An arginine juts from a helix of UPF0102 protein HMPREF9474_01904, from Eubacteriales, at a site flanked by loops with acidic and basic side chains. The binder is an antibody Fv, and both of its chains meet this arginine.

Target sequence: MRRSKNKKNNRETGSRHELQAAAFLTDRGYVILEKNYRCRTGEIDLIAKDGGYLVFVEVKFRSSKGSGDPAEAVDAKKKSRIAGAARYYLLTRGYGEETPCRFDVVAVLEDEVRLIQDAFWL

Starting binder: VH: QVQLVQSGAEVKKPGASVKVSCKGSGYNFAMSSHHWVRQAPGQRLEWIGEILVRLGYIKYNQKFKGRVTLTVDISASTAYMELSSLRSEDTAVYYCARLYSNGDGVYLDIWGQGTLVTVSS VL: DVVMTQSPLSLPVTPGEPASISCRSSQSLLDDEGNTALNWYLQKPGQSPQLLIYGVSNRASGVPDRFSGSGSGTDFTLKISRVEAEDVGVYYCMQISEDSSTFGQGTKVEIK

Co-folded model of the target and the binder:
Amino acid sequence: MRRSKNKKNNRETGSRHELQAAAFLTDRGYVILEKNYRCRTGEIDLIAKDGGYLVFVEVKFRSSKGSGDPAEAVDAKKKSRIAGAARYYLLTRGYGEETPCRFDVVAVLEDEVRLIQDAFWL
Amino acid sequence: QVQLVQSGAEVKKPGASVKVSCKGSGYNFAMSSHHWVRQAPGQRLEWIGEILVRLGYIKYNQKFKGRVTLTVDISASTAYMELSSLRSEDTAVYYCARLYSNGDGVYLDIWGQGTLVTVSS
Amino acid sequence: DVVMTQSPLSLPVTPGEPASISCRSSQSLLDDEGNTALNWYLQKPGQSPQLLIYGVSNRASGVPDRFSGSGSGTDFTLKISRVEAEDVGVYYCMQISEDSSTFGQGTKVEIK
């Protein structure tokens, strides 16, 4: 039987902002599949379905404007780690070549939430 | 039917670069991961790297540190491997292969025919 | 890096007899999802590698049932119950992990 660390992580972890992002996405019709997915090569804050797309979501948070805009671009090293984790998820969960994929960003500034669909290609 | 067809043999001098092409047909090329593997005469298979373009995922064997570049032309359903600063020890047959996954495994199921690259003075 | 070590490196066989090839990895291939991406390939003379076994023990389409794979963790075995002349070539084990892929050295099977 396959053991998944994500089931245990979803029960034990989850920041207020990750939960806030998940609720926001659910209200917009996303189906949340995983929270805080981790593997050796990286991690993904949320994994969801949006229509036919398998969506890998990065949740960015700032407590104030002075800390920088959370909608700013995800840096190249972070993108690379997200891509590595996404690859591993696809392979181990048996998602085939027919499954379209997308990267979204949920930006949280204080309590304001913004969704940036198709935010980056690596 | 699923196929990978590679470009023809190349002869190069040391210090030059080579770009091998791998055209896929019969499957969803843009959604598939492609691997590159080489085999020097009489030697083992050696992994070069992987590209999965739909995720922007590229990984290289550190042995080739900065000399290899993997790219994809989606509109032509073609993957490319470019190896620069060639040395005589880069003489090998270069293969591309498609990665396939299902509930029972992850594996390279379809291989190209190979491209002989000869590096000599 | 995951190092894959095969033994023997050369395996002369008499047709009709069994053959067994060992493959060991430098670290466990059992991932946190419960999967083991350990595969076996045959490269016949002058040909590209072809898949024999995937996921430790699953035969690829068209592969005769005289080929079987087994093992777990770090130790894996390919068995050929009755070697035929068409089975000559070099056999490779291969692992696919989160960030790399590695082949064993190969085992050359030939008719003695």

All structures and outcomes here come from computation, not from experiment. Binder residues carry H: for the heavy chain or L: for the light chain, while target residues, such as that arginine, R87, have no prefix. Numbering runs sequentially along each chain and follows no antibody scheme. Each step alters the current lead, the best design up to that point.

## Step 1: H:E50Q

H:E50, in CDR-H2, rests against R87 and forms a salt bridge with it. What's the verdict on H:E50Q?

Result: Unfavourable, with weaker predicted binding. The variant cannot be placed reliably on the target. Glutamine is about the size of glutamate but neutral, so the lost charge pairing is the likely cause.

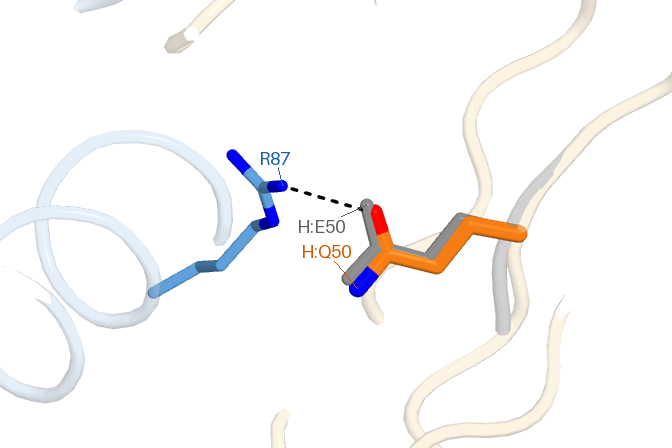
H:E50Q beside R87, with the old side chain gray, the new one orange and the target's residues blue. Each close-up shows one of several predicted models, with close polar atoms joined by dashes; the discussion ignores those that don't recur across predictions.

## Step 2: H:M31R

H:M31, in CDR-H1, lies against the loop residues E97, T99 and P100. Would you expect H:M31R to loosen this binder's hold?

Result: No, the predicted hold tightens greatly, and this variant becomes the current lead. Arginine still touches E97 and P100 and adds a hydrogen bond to the E97 backbone. That bond, with a positive charge beside an acidic loop, probably explains the gain.

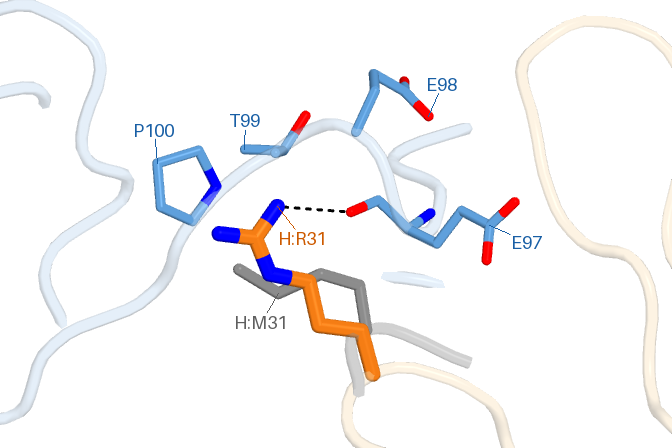
H:M31R with target residues E97, E98, T99 and P100.

## Step 3: H:G103D + L:D32R

H:G103, in CDR-H3, shares a backbone hydrogen bond with G94, and L:D32, in CDR-L1, forms a salt bridge with R93. Would the binder be expected to bind better or worse after H:G103D + L:D32R?

Result: Far worse, the prediction says. H:D103 only grazes G94, and L:R32 bonds to the R38 backbone instead of pairing with R93. Either loss could be responsible.

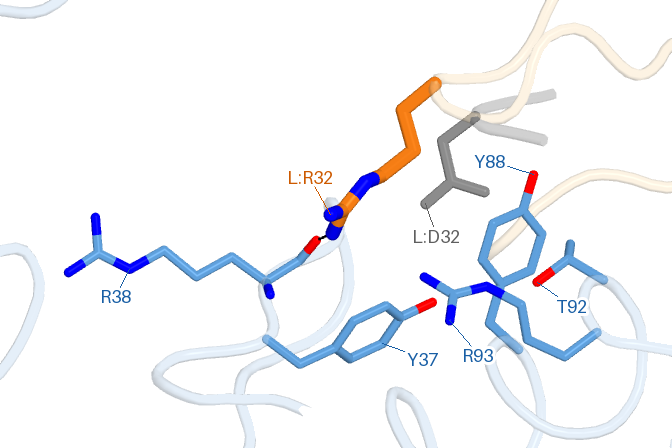
L:D32R among target residues R38, Y88, T92 and R93.

## Step 4: H:R54L

H:R54, in CDR-H2, hydrogen-bonds to the backbone of G96 and T99. Would the H:R54L variant be expected to bind less well than the current lead?

Result: Yes, much weaker binding is predicted, and no trustworthy complex emerges. Leucine's side chain cannot donate hydrogen bonds, which presumably leaves this target loop unanchored.

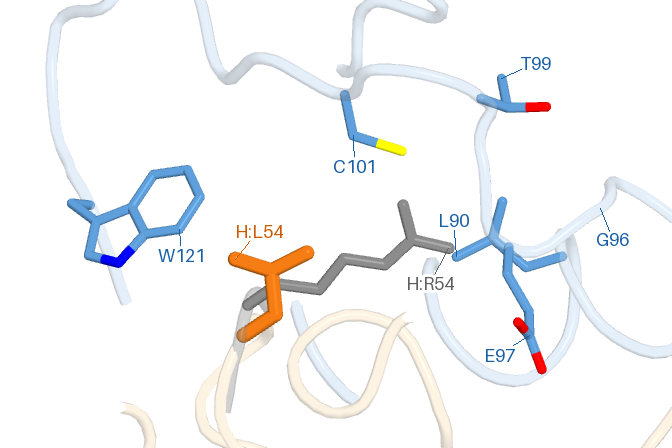
H:R54L with target residues L90, G96, T99 and C101.

## Step 5: H:N28K

H:N28, in CDR-H1, touches E97 and bonds to it through its own backbone. What consequence does H:N28K have for binding?

Result: Predicted binding becomes weaker. Lysine keeps the same contacts, so they do not explain the decline. A positive charge near E97 is evidently no guarantee of improvement.

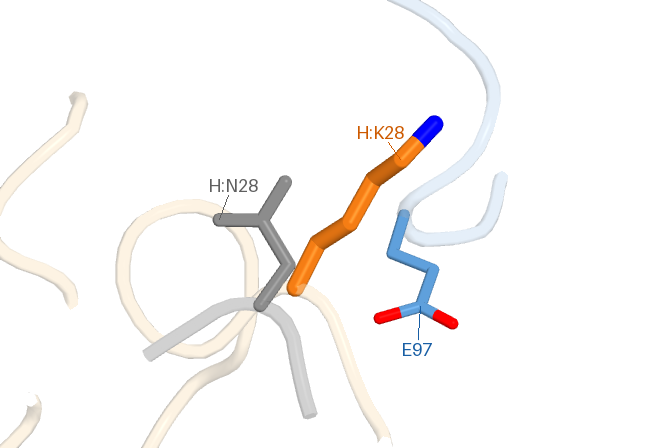
H:N28K beside target residue E97.

## Step 6: H:R54N

The current lead still reaches the backbone of G96 and T99 through H:R54. What's the verdict on H:R54N?

Result: Strongly unfavourable for computed binding, with the binder's placement left uncertain. Asparagine can donate hydrogen bonds, but it probably lacks the reach and charge that suit arginine to these backbone oxygens.

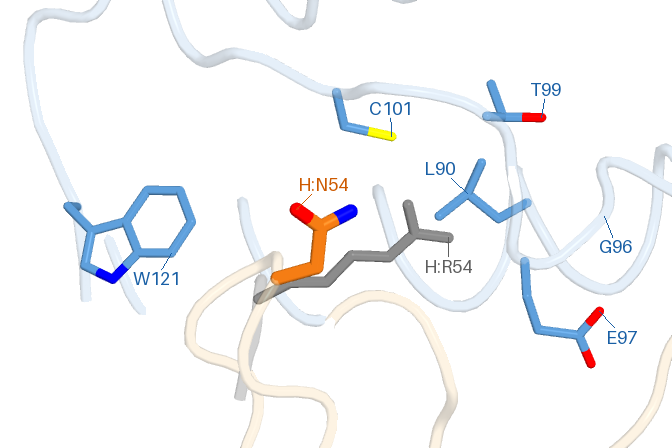
H:R54N with target residues G96, E97, T99 and W121.

## Step 7: H:N28D + L:E33D

H:N28 contacts E97, while L:E33, in CDR-L1, lies along T92 and R93 and pairs with the charge of R93. Would you expect H:N28D + L:E33D to loosen the hold?

Result: Yes, the modelled hold loosens sharply. H:D28 loses the backbone bond and hardly reaches E97, while the shorter L:D33 keeps the salt bridge but loses the close fit. Repulsion from E97 and reduced packing may both contribute.

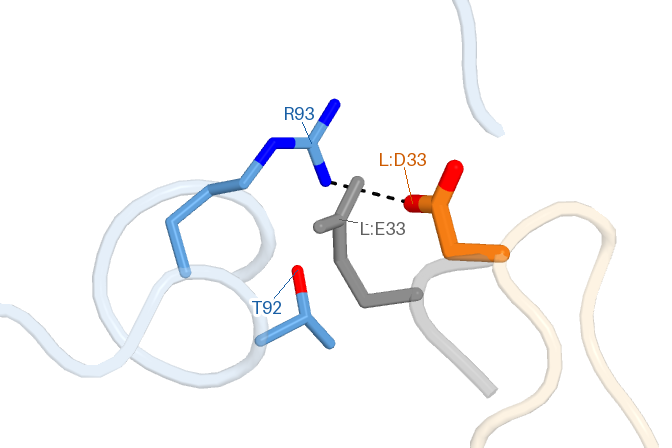
L:E33D beside target residues T92 and R93.

## Step 8: H:Y57R

H:Y57, in CDR-H2, covers A83, G84 and R87 on the helix. Would the binder be expected to bind better or worse after H:Y57R?

Result: Much worse by prediction, with no dependable pose. Small alanine and glycine residues probably leave a flat patch suited to an aromatic ring, whereas arginine would bring a like charge toward R87.

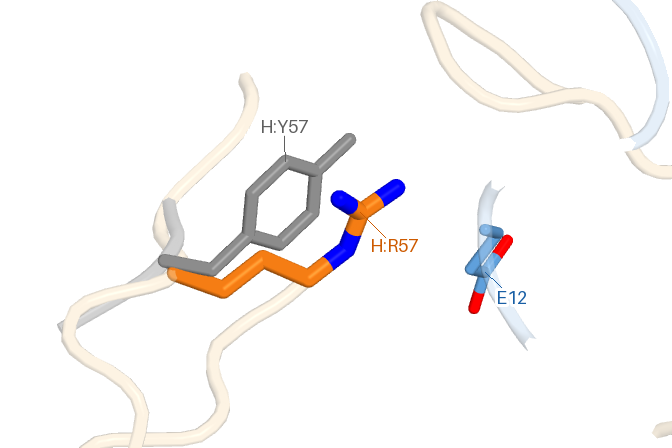
H:Y57R and target residue E12, with the old binder overlaid on the new pose.

## Step 9: H:R54K + L:D32S

H:R54 bonds to the backbone of G96 and T99, and L:D32 pairs with R93. Would the H:R54K + L:D32S variant be predicted to bind less well than the current lead?

Result: Yes, far weaker binding is expected. Lysine keeps the T99 bond and touches C101 but lets go of G96. Serine loses the salt bridge and merely brushes Y88, and H:R31 also loses its bond to E97. Lysine seems an incomplete substitute for arginine's branched tip, though the two swaps cannot be judged separately.

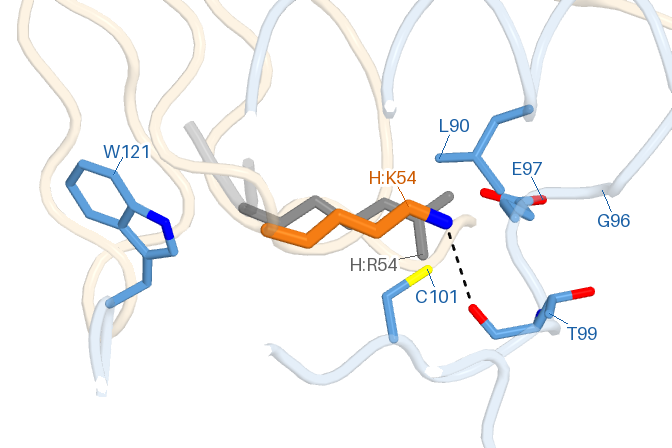
H:R54K with target residues G96, E97, T99 and C101.

## Step 10: L:E98D

L:E98, in CDR-L3, sits against R40 and Y88, bonds to the R40 backbone, and offers its own backbone to R87. What consequence does L:E98D have for binding?

Result: Computed binding becomes much weaker. Aspartate adds contacts with C39 and T41, but the bond to R87 disappears, and CDR-L1 loses its snug fit against T92 and R93. The shorter side chain may draw the light chain toward the R40 loop at the expense of the helix.

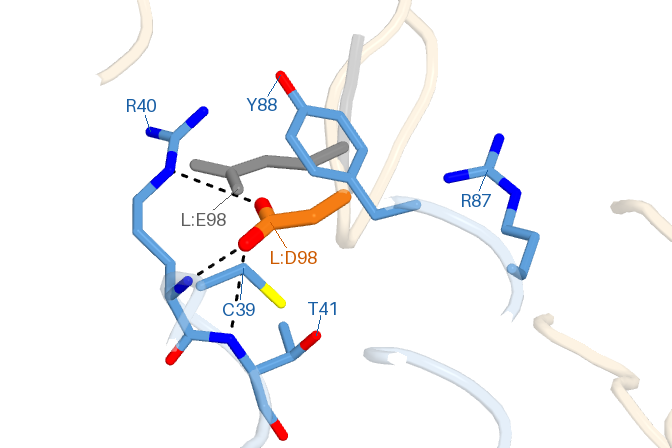
L:E98D among target residues C39, R40, T41, R87 and Y88.

## Step 11: H:V53Y

H:V53, in CDR-H2, makes only glancing contact with L122, the target's last residue. What's the verdict on H:V53Y?

Result: Favourable: predicted binding improves, and the swap joins H:M31R in the current lead. Tyrosine also just skims L122, so the contacts leave this gain unexplained.

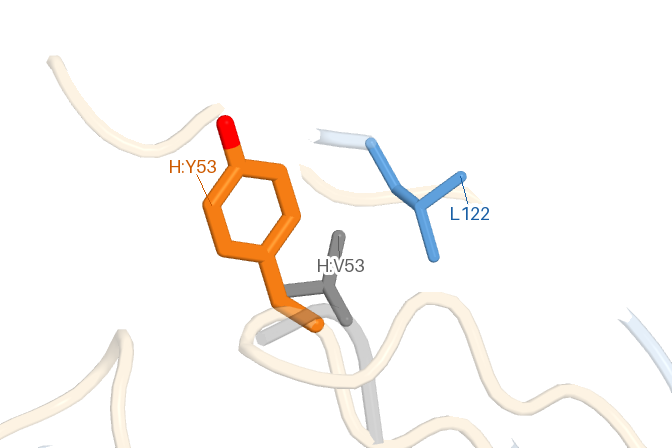
H:V53Y beside target residue L122.

## Step 12: H:L52I + H:Y53F

H:L52 leans on R87, and neighbouring H:Y53 scarcely meets L122. Would you expect H:L52I + H:Y53F to loosen the hold?

Result: No, the predicted hold tightens, and both swaps are carried forward. Isoleucine stays against R87, and phenylalanine settles onto L122. H:E50 fits more closely against R87, although H:G103 loses its bond to G94. Better nonpolar packing is a plausible reason, but neither swap can be credited alone.

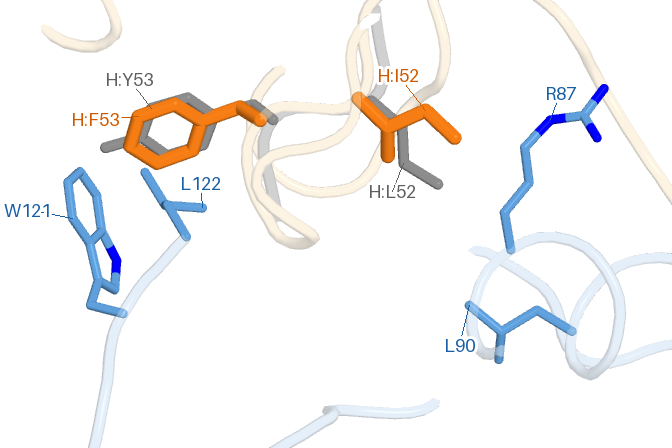
H:L52I + H:Y53F with target residues R87, L90, W121 and L122.

## Step 13: H:S32L

H:S32, in CDR-H1, hydrogen-bonds to E97. Would the binder be expected to bind better or worse after H:S32L?

Result: Worse, according to the prediction. Leucine touches E97 but cannot supply the hydrogen bond, and a greasy side chain is probably a poorer neighbour for a carboxylate than a hydroxyl is.

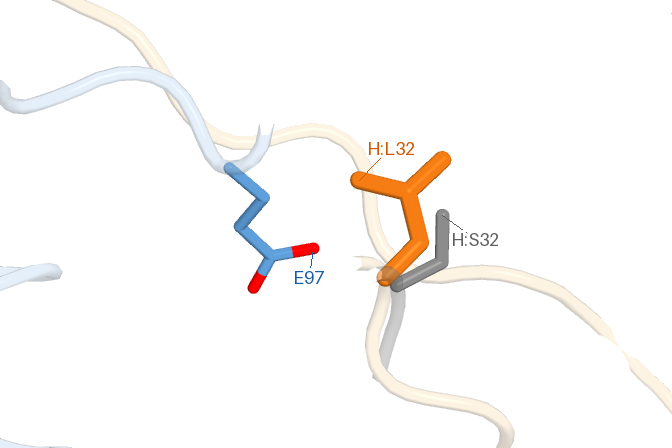
H:S32L beside target residue E97.

## Step 14: H:E50W

In the current lead, H:E50 meets R87 through both close contact and a salt bridge. Would the H:E50W variant be expected to bind less well?

Result: Yes, much weaker binding is predicted, and the complex has no convincing arrangement. Tryptophan removes the charge, as glutamine does, and its bulk may also crowd R87.

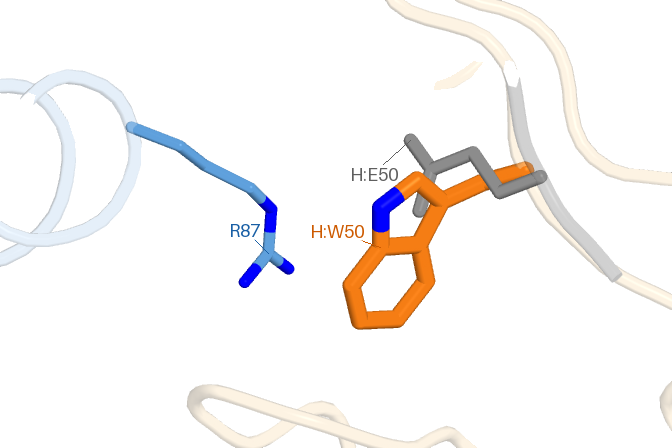
H:E50W beside target residue R87.

## Step 15: H:R54E + H:Y57R

H:R54 holds the backbone of G96 and T99, while H:Y57 lies over A83, G84 and R87. What consequence does H:R54E + H:Y57R have for binding?

Result: Modelled binding becomes far weaker, and the new contacts cannot be assigned with confidence. H:Y57R is already damaging alone in step 8. Glutamate probably compounds the problem, since it cannot donate hydrogen bonds to backbone oxygens.

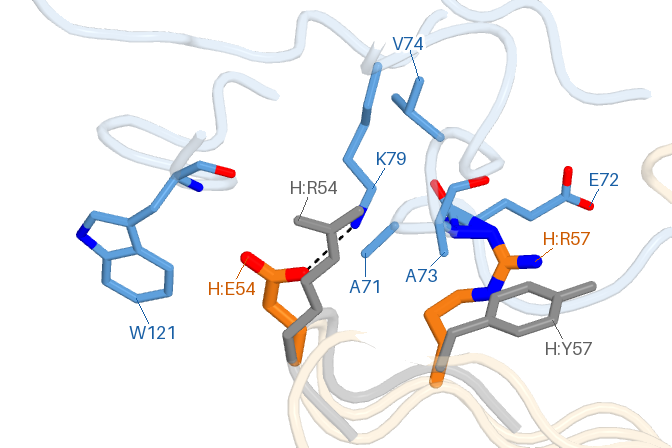
H:R54E + H:Y57R with target residues A71 to V74, K79 and W121, the old binder overlaid on the new pose.

## Step 16: H:L55A + H:G56T

In CDR-H2, H:L55 nestles among A86, R87, L90 and F103, while H:G56 lightly brushes A83 and L122. What's the verdict on H:L55A + H:G56T?

Result: Very unfavourable, with much weaker predicted binding and no reliable pose. Alanine would leave a largely hydrophobic pocket underfilled, and threonine may strain a loop shaped by glycine. Their shares of the loss are unknown.

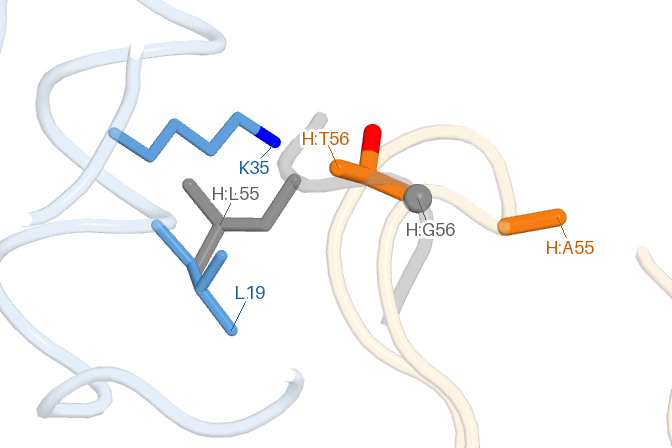
H:L55A + H:G56T with target residues L19 and K35, the old binder overlaid on the new pose.

## Step 17: H:S32D

H:S32 keeps its hydrogen bond to E97 in the current lead. Would you expect H:S32D to loosen the hold?

Result: Yes, it is predicted to loosen greatly. Aspartate puts a negative charge right against E97. H:R31 loses its bond to the E97 backbone, and L:D32 loses its salt bridge with R93. Repulsion probably unsettles the fit beyond the swapped position.

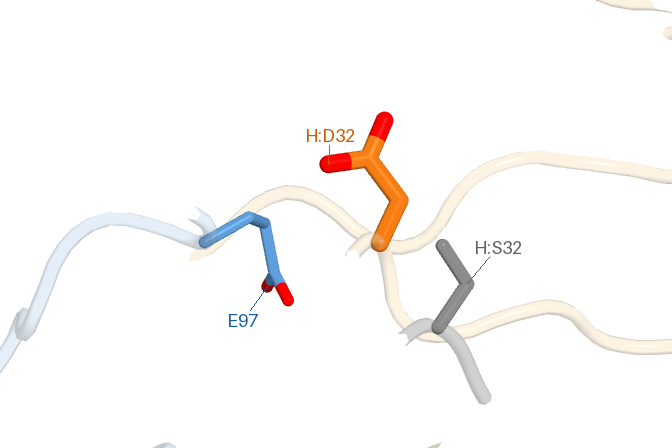
H:S32D beside target residue E97.

## The final design

The best of the series is the step 12 variant, which differs from the start by H:M31R + H:L52I + H:V53F. It is predicted to bind far better than the start, and its interface is modelled with confidence.

Final binder: VH: QVQLVQSGAEVKKPGASVKVSCKGSGYNFARSSHHWVRQAPGQRLEWIGEIIFRLGYIKYNQKFKGRVTLTVDISASTAYMELSSLRSEDTAVYYCARLYSNGDGVYLDIWGQGTLVTVSS VL: DVVMTQSPLSLPVTPGEPASISCRSSQSLLDDEGNTALNWYLQKPGQSPQLLIYGVSNRASGVPDRFSGSGSGTDFTLKISRVEAEDVGVYYCMQISEDSSTFGQGTKVEIK

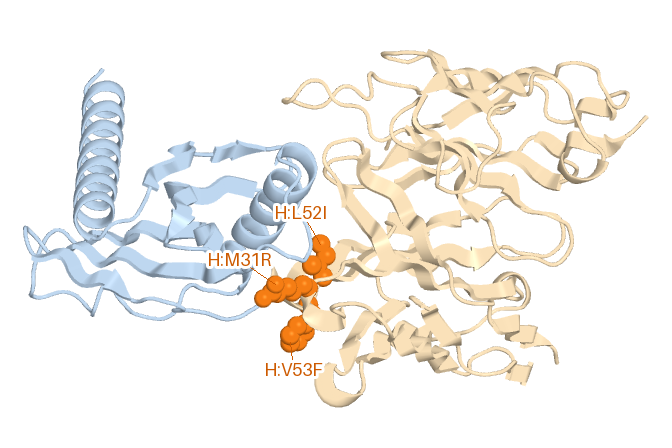
The whole final complex, with the target pale blue, the binder pale orange and the side chains that differ from the start as orange spheres.

## What does this target want from a binder?

On the helix, the predictions favour surrounding R87 with an acid at H:50, an aromatic ring at H:57 and aliphatic side chains at H:52 and H:55, the last reaching L90 and F103. Nearby, an aromatic residue at H:53 is preferred to valine opposite L122.

Along the loop from G96 to P100, they favour hydrogen-bond donors: arginines at H:31 and H:54 for the target's backbone, and a small hydroxyl at H:32 for E97, which also pairs with H:R98.

On the light chain, they favour acids facing the target's arginines. Glutamate is preferred to aspartate at L:98, beside R40. L:D32 and L:E33 pair with R93, although the evidence for them, as for H:L55, comes only from combined swaps.

The predictions argue against replacing H:R54, removing the charge at H:50, putting arginine at H:57 or lysine at H:28, and placing an acid or a greasy side chain at H:32. Keeping the charge does not make a swap safe, because reach and hydrogen-bond geometry appear to matter too.